Interviewer: How does an antibody grip a site that mixes charged and oily side chains on a helix with a neighboring proline-rich loop? The target is a cystatin domain-containing protein from Hyloidea frogs.

Target sequence: MAGTTNEQAGEPIPHRLGGFGDEKPATEEIQEIVDSVKYDFLKQSGANATKFVALYYQSQVVAGTNYRIKVDIGGDCYCLEIFVPLPYTGNKPELTSYKKKETCKDVCHS

Starting antibody variable domains: VH: QVQLVQSGAEVKKPGASVKVSCKASGYTFTLYNYNWVRQAPGQGLEWIGVISPFQDAPWLDQKFKDRVTITVDKSTSTAYMELSSLRSEDTAVYYCARSPMFGGYLDYWGQGTLVTVSS VL: EIVLTQSPATLSLSPGERATLSCRASESLDDIGNSELNWFQQKPGQPPKLLIHAVSTLASGVPSRFSGSGSGTDFTLTISSLEPEDFAVYFCQQTSSGPSTFGGGTKVEIK

The two are predicted to dock like this:
């Protein structure tokens, strides 16, 4: 029954090319990543967010990890690109880009 | 009620290995990183390394890279550090300490584990 | 690796006095990322306790008489009016660059 299970976005879509892995449902850890850049995102985008919920993500291992994270901000959906450094330098994740999407169903692309 | 509880004191001979455990409770284990720091008697603090349970990724100070292994067991919310080829100068209290997922400050510490290396 | 030099090694003061502890980094901590200079208090037989992180952010439950300041290579911990429980050893730590490092400590002792 889908009464309280609001359809946020479609099923995760497998990544086709570009070095990123398949799209996966966001986890508590992925939500922590988006929360760490929320201020930077709101300041840069000027968006009016009534929520800030990660839906799906893709990842690419570099010296650290690049993430593409699909985020529902209440009425709008964004694809955020976020770099997460290796676990110890004290550095926080860096919002490297963002793109507004008409729907949360599209796979995030660079 | 954040708590880090370490295994008990150890007495070892030179050349042996020691494995210290650090059991976390009162919070979500995978949202923090686990650091190891030691303190020789009467001396200052020496950072050994850190592990991210989320990334399953250890990072060690180069001077320990060949002798230290840091691991986690997510199912028991426990971090481990193993130090091999023990020498007398490895005698110290070994601490585990957590840091935020994104930050290096050590906000909660275990009680410490005294490791004594004697012939 | 970044070396942290704390001074003085020992600070002999009375309750009610102001304590000023210095930590100097061998290279600037203002560069890339977050200037992560932290301060800890340690009493005999106990683990260190976090007082301040990110140069000046007071950790939860730490009294407001503790404050931190500084930038670049020079950082200061100030205790505005010493209480009996403040006589301890204080360490600075940088987490801006791996490996993380600690200063050698400043002992604040009763005069």
């Amino acid at each position: 029954m889908a009464g309280t299970t609001n359809e946020q976005a479609g099923e995760p879509i497998p990544h086709r090319l570009g070095g990123f892995g398949d799209e996966k449902p966001a986890t508590e850890e992925i939500q922590e990543i988006v929360d760490s850049v929320k201020y930077d995102f709101l300041k840069q985008s000027g968006a009016n967010a009534t929520k800030f919920v990660a839906l799906y993500y893709q990842s690419q291992v570099v010296a650290g990890t690049n993430y593409r994270i699909k985020v529902d901000i209440g009425g709008d959906c964004y694809c955020l690109e976020i770099f997460v450094p290796l676990p110890y330098t004290g550095n926080k994740p860096e919002l490297t880009s963002y793109k507004k999407k008409e729907t949360c169903k599209d796979v995030c692309h660079s | 009620q954040v708590q880090l509880v370490q295994s008990g004191a150890e007495v070892k001979k030179p050349g042996a290995s020691v494995k210290v455990s650090c059991k976390a409770s009162g919070y979500t284990f995978t949202l923090y990183n686990y650091n190891w720091v030691r303190q020789a008697p009467g001396q200052g603090l020496e950072w050994i390394g850190v592990i991210s349970p989320f990334q399953d990724a250890p990072w060690l100070d180069q001077k320990f890279k060949d002798r230290v292994t840091i691991t986690v067991d997510k199912s028991t919310s426990t971090a481990y550090m193993e130090l091999s080829s023990l020498r007398s100068e490895d005698t110290a209290v070994y601490y585990c300490a957590r840091s935020p997922m994104f930050g290096g400050y050590l906000d909660y510490w275990g009680q410490g584990t005294l490791v004594t290396v004697s012939s | 690796e970044i070396v942290l030099t704390q001074s003085p090694a020992t600070l002999s003061l009375s309750p009610g006095e102001r304590a000023t502890l210095s930590c100097r980094a061998s290279e600037s901590l203002d560069d890339i990322g977050n200037s992560e200079l932290n301060w800890f208090q340690q009493k005999p037989g106990q683990p260190p306790k976090l007082l301040i992180h990110a140069v000046s952010t007071l950790a939860s439950g730490v009294p407001s008489r503790f404050s931190g300041s500084g930038s670049g290579t020079d950082f200061t911990l100030t205790i505005s009016s010493l209480e009996p429980e403040d006589f301890a050893v204080y360490f600075c730590q940088q987490t801006s660059s791996g490996p993380s490092t600690f200063g050698g400590g400043t002992k604040v002792e009763i005069k």

Designer: It must cover the oily groups while giving buried polar ones a partner. All structures and binding changes here are a model's predictions, not observations. Numbering is sequential along each chain.

Initially, heavy-chain Thr30, Leu31, Phe54, Met101 and Phe102 meet the target's helix around Glu29 and Ile33, while heavy-chain Ser52, Ala57 and Trp59 cover the target's Pro87 and Tyr88.

Interviewer: What do heavy-chain Phe102Tyr and Gly103Asp do in CDR-H3?

Designer: They are predicted to be severely damaging. Phe102 lies against the target's Glu32, Ile33, Val84, Lys92 and Pro93, and Gly103 grazes its Gly90. The candidate has no reliable pose. A hydroxyl may suit that largely oily pocket poorly, but neither mutation is tested alone.

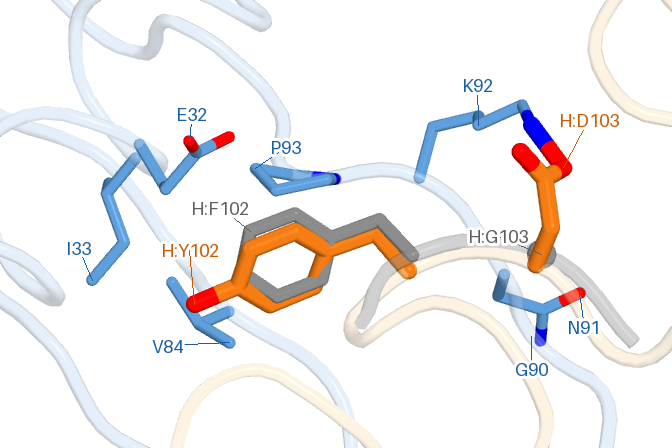
Heavy-chain Phe102Tyr and Gly103Asp near the target's Ile33, Val84 and Lys92, with old side chains gray, new ones orange and target residues blue. Each close-up shows one of several predicted models, with close polar atoms joined by dashes; the text follows the consensus of the predictions, so the two can differ.

Interviewer: And heavy-chain Asn33Leu with Phe54Leu?

Designer: That candidate is far less likely to bind, by the model. In the parent, CDR-H1's Asn33 skims the target's Pro87, and CDR-H2's Phe54 covers its Glu29, Ile33 and Tyr67. Without a dependable new pose, the cause stays open.

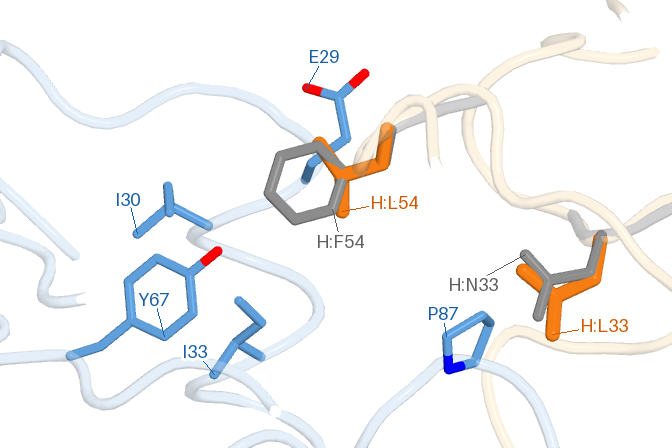
Heavy-chain Asn33Leu and Phe54Leu with the target's Glu29, Ile33, Tyr67 and Pro87.

Interviewer: What about heavy-chain Asn35Arg and Phe54Ser?

Designer: The pair is computed to be unfavorable, and its placement is uncertain. Asn35, in CDR-H1, has no lasting target contact. Serine may be too small and polar to replace the ring, or arginine may crowd its neighbors.

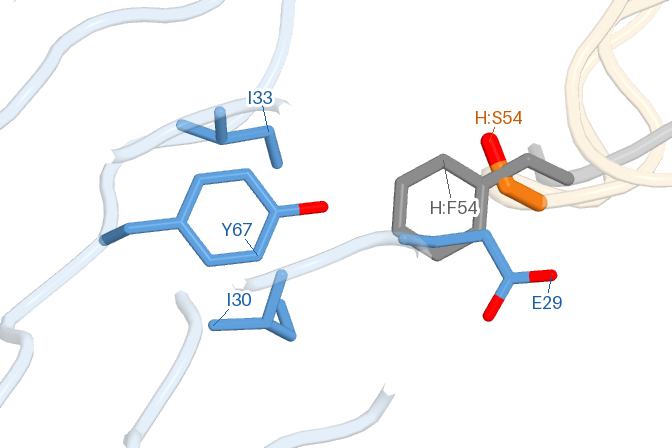
Heavy-chain Phe54Ser beside the target's Glu29, Ile33 and Tyr67.

Interviewer: Suppose heavy-chain Phe54Leu comes with light-chain Glu36Gln, in CDR-L1?

Designer: This is predicted to be advantageous, and becomes the parent. Of the ring's partners, Leu54 keeps only the target's Glu29, but heavy-chain Gln55 gains hydrogen bonds to the target's Thr65 and Val84 backbone. Light-chain Glu36 hardly reaches the target's Gly90, whereas Gln36 bonds to that backbone and to Asn91, plausibly because an amide can donate hydrogen bonds. Leucine's acceptability here casts suspicion on the earlier Asn33Leu.

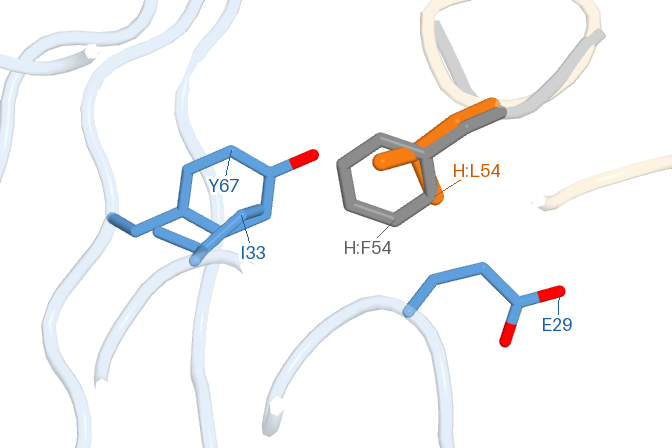
Heavy-chain Phe54Leu with the target's Glu29, Ile33 and Tyr67.

Interviewer: How do heavy-chain Val50Pro and Trp59Phe fare in CDR-H2?

Designer: The model makes binding more likely, so both carry forward. Val50 rests on the target's Pro87; proline reaches Tyr88 too, while Phe59 touches Tyr88 less than tryptophan does. Heavy-chain framework Trp47 now meets that tyrosine, and light-chain Gly98 forms a backbone hydrogen bond with the target's Thr89, although heavy-chain Gly103 loses one to Gly90. Together, the mutations seem to reseat the target's loop.

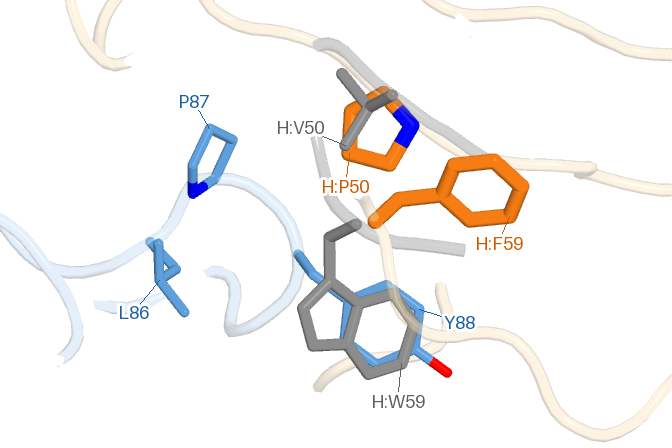
Heavy-chain Val50Pro and Trp59Phe around the target's Leu86, Pro87 and Tyr88.

Interviewer: Take heavy-chain Thr28Tyr and Asn33Arg, both in CDR-H1.

Designer: They are computed to be strongly unfavorable. Thr28 only brushes the target's Glu28 and Glu29, as Asn33 does Pro87. No credible pose emerges, though the larger side chains may simply lack room.

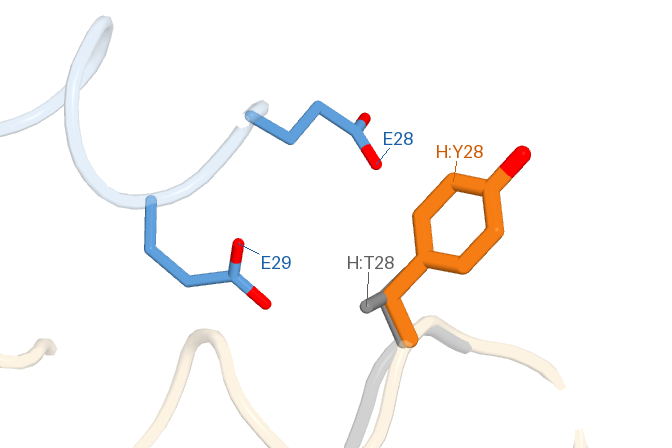
Heavy-chain Thr28Tyr near the target's Glu28 and Glu29.

Interviewer: And light-chain Asn34Tyr with Pro99Phe?

Designer: Binding becomes much less likely, by the model. Asn34 in CDR-L1 lies just within reach of the target's Lys92, and Pro99 in CDR-L3 presses against its Tyr88. The new arrangement is unresolved; losing proline's rigidity could disturb that contact.

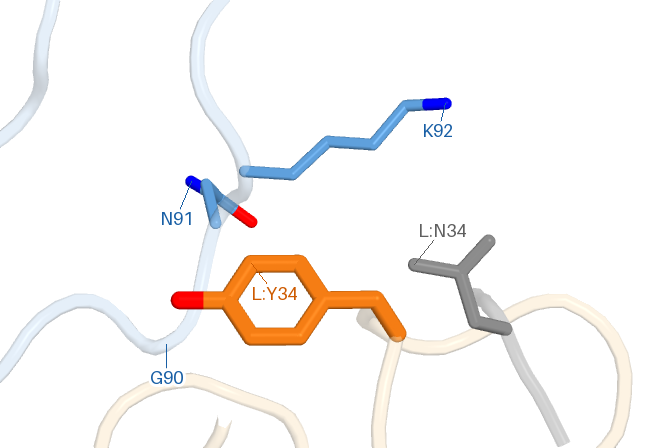
Light-chain Asn34Tyr beside the target's Gly90, Asn91 and Lys92.

Interviewer: What happens with heavy-chain Asn33Ile and Phe102Trp?

Designer: Severe damage is predicted. Ile33 sits more closely on the target's Pro87 than asparagine does. Trp102 keeps the target's Ser36 and Pro93 and adds Lys92, but gives up Ile33 and Val84, suggesting that the larger ring fits the pocket poorly. Either mutation could be responsible.

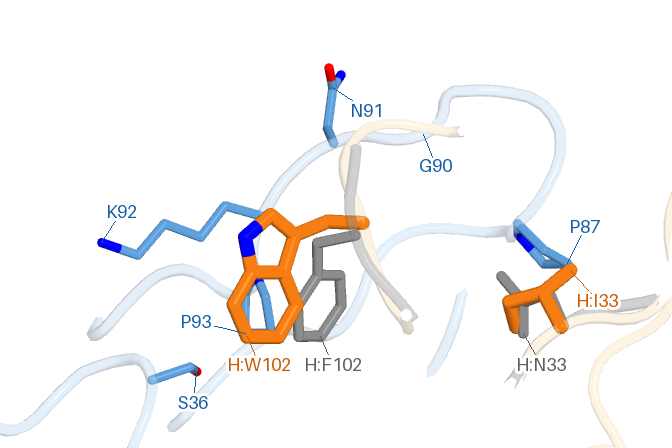
Heavy-chain Asn33Ile and Phe102Trp with the target's Ser36, Pro87, Lys92 and Pro93.

Interviewer: How about heavy-chain Ala57Ser and light-chain Ser96Gln?

Designer: They are predicted to be tolerated, with no clear change, so the parent stays. Before and after, heavy-chain position 57 in CDR-H2 merely skirts the target's Leu86, and light-chain position 96 in CDR-L3 its Thr89 and Gly90. Such marginal contacts probably contribute little.

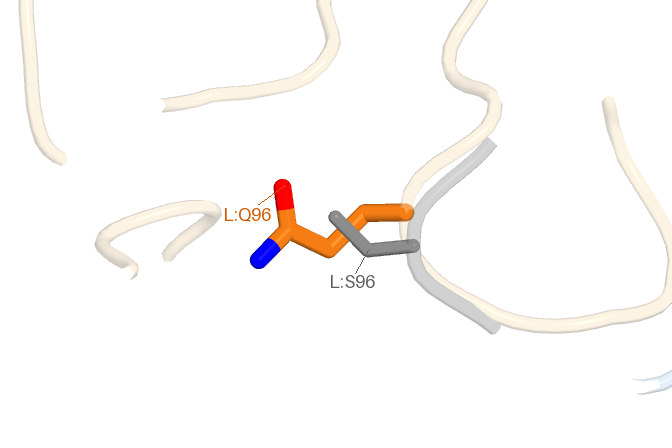
Light-chain Ser96Gln, with no target residue close enough to draw.

Interviewer: Consider heavy-chain Thr28Asn with light-chain Gly98Trp.

Designer: The combination is computed to be highly unfavorable, with no trustworthy pose. Thr28 is peripheral, but Gly98 in CDR-L3 makes the backbone bond to the target's Thr89. A bulky side chain may prevent that close approach.

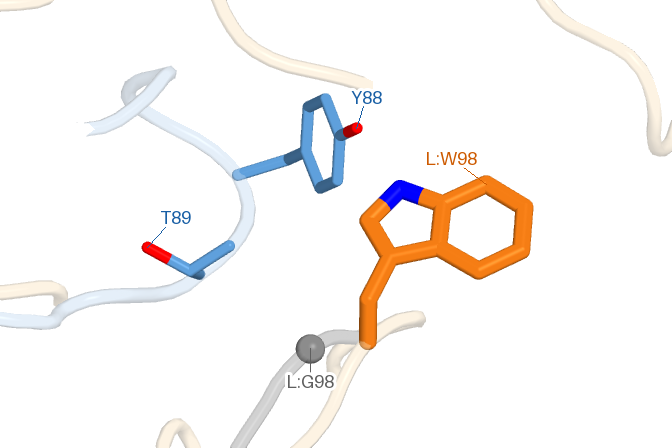
Light-chain Gly98Trp by the target's Tyr88 and Thr89.

Interviewer: What of heavy-chain Tyr32Arg with Gly103Asp?

Designer: This candidate is more likely to bind, by the model, and becomes the parent. Position 32 in CDR-H1 makes no persistent target contact either way. Gly103 has none in the previous parent, but Asp103 forms a salt bridge with the target's Lys92, which also bonds to heavy-chain Phe102's backbone. Charge pairing is the likeliest explanation, though not isolated. It also points toward Phe102Tyr as the first candidate's problem, albeit in a different parent.

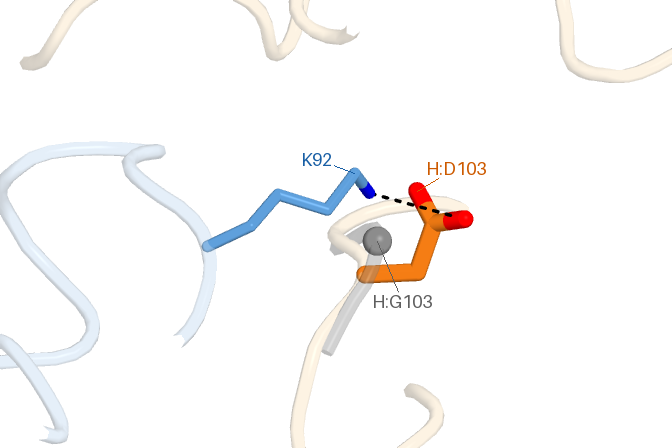
Heavy-chain Gly103Asp and the target's Lys92.

Interviewer: And light-chain Val55Ala with Ser97Arg?

Designer: The prediction is that they are damaging. Position 55 in CDR-L2 stays off the target, and position 97 in CDR-L3 still only grazes its Thr89. Heavy-chain Phe102 loses the target's Val84, but the mutated residues' own contacts don't explain the result.

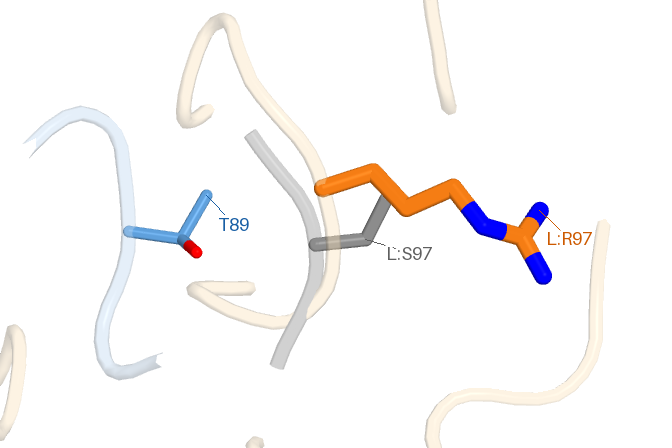
Light-chain Ser97Arg near the target's Thr89.

Interviewer: What does heavy-chain Leu31Lys do alongside light-chain Gly98His?

Designer: By the model, this antibody is far less likely to bind. Leu31 in CDR-H1 lies along the target's Glu28 and Glu29. Lysine could in principle pair with them, but no convincing pose appears. Replacing Gly98 may again obstruct the bond to the target's Thr89.

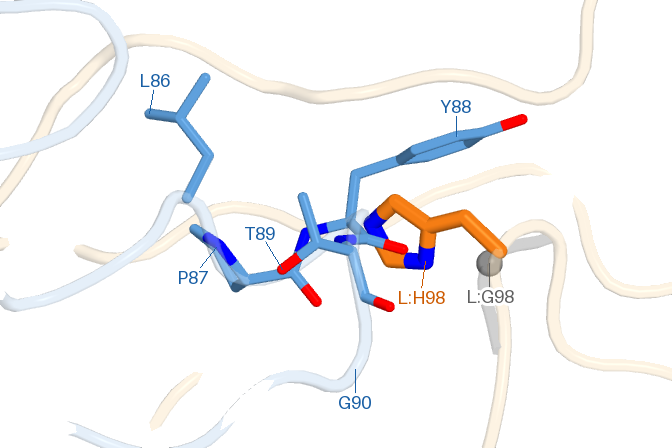
Light-chain Gly98His with the target's loop from Leu86 to Gly90.

Interviewer: How about heavy-chain Thr30Ala and Asp103Arg?

Designer: They are computed to be very unfavorable. In CDR-H1, Ala30 still touches the target's Glu29 but lacks threonine's hydrogen-bonding hydroxyl. Arg103 replaces the salt bridge with a positive charge beside the target's Lys92, and heavy-chain Phe102's bond to that lysine disappears. Both mutations plausibly contribute.

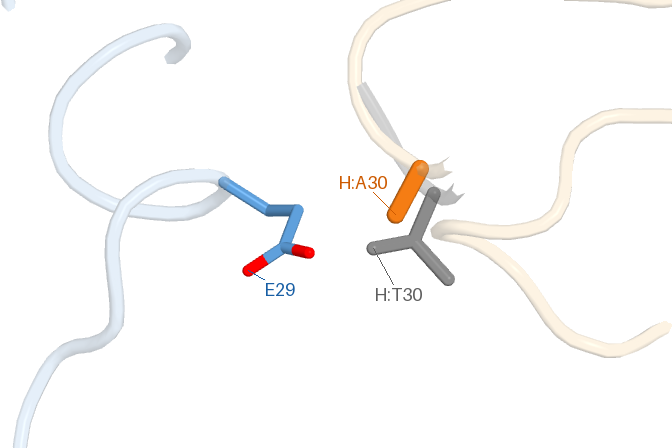
Heavy-chain Thr30Ala beside the target's Glu29.

Interviewer: And heavy-chain Pro50Val with light-chain Pro99Arg?

Designer: That is predicted to be badly damaging. Both prolines contact the target's Tyr88; neither replacement holds on to the target. The pose shifts, losing heavy-chain Trp47's contact with Tyr88 and the bonds to the target's Thr65 and Thr89, despite new contacts at its Glu28 and Pro87. Earlier parents accommodate valine, so arginine is the stronger suspect.

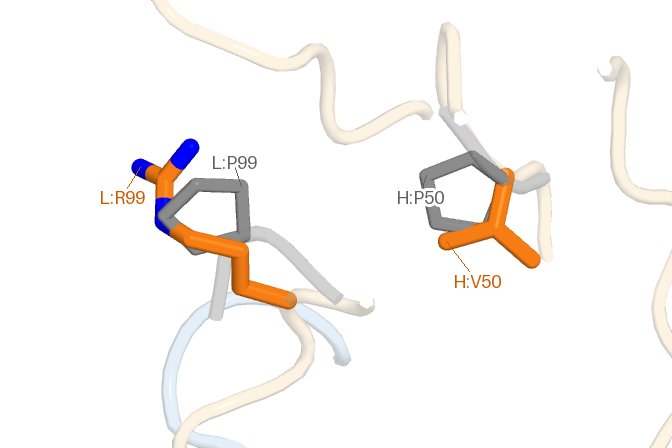
Heavy-chain Pro50Val and light-chain Pro99Arg, with no target residue near enough to draw.

Interviewer: Which design comes out best?

Designer: The one with heavy-chain Tyr32Arg, Val50Pro, Phe54Leu, Trp59Phe and Gly103Asp plus light-chain Glu36Gln. By the model, it is far more likely to bind than the start, and its pose is confident.

Final sequences: VH: QVQLVQSGAEVKKPGASVKVSCKASGYTFTLRNYNWVRQAPGQGLEWIGPISPLQDAPFLDQKFKDRVTITVDKSTSTAYMELSSLRSEDTAVYYCARSPMFDGYLDYWGQGTLVTVSS VL: EIVLTQSPATLSLSPGERATLSCRASESLDDIGNSQLNWFQQKPGQPPKLLIHAVSTLASGVPSRFSGSGSGTDFTLTISSLEPEDFAVYFCQQTSSGPSTFGGGTKVEIK

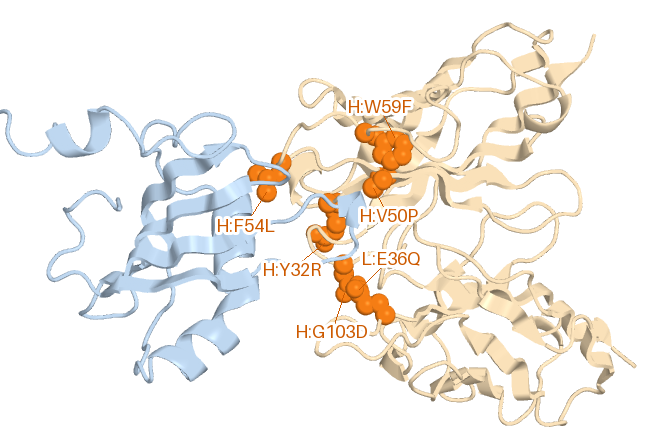
The final complex, with the target pale blue, the antibody pale orange and mutated side chains as orange spheres.

Interviewer: So what does this target want?

Designer: On its helix, the predictions favor heavy-chain Thr30's hydroxyl at Glu29, nonpolar cover from heavy-chain Leu31, Leu54 and Met101, and heavy-chain Phe102 against Ile33, Val84 and Pro93. The target's Tyr88 suits an enclosure of rings: heavy-chain Trp47, Pro50 and Phe59 with light-chain Pro99. Its Lys92 takes an acid at heavy-chain 103 and, in the final pose, an amide at light-chain 36. Heavy-chain Gln55 and light-chain Gly98 supply hydrogen bonds to the target's backbone.

With the caveat that all mutations come in pairs, the predictions disfavor positive charge beside the target's Lys92, larger rings at heavy-chain 102, bulky replacements for heavy-chain Asn33, and replacing light-chain Gly98 or Pro99 with large side chains.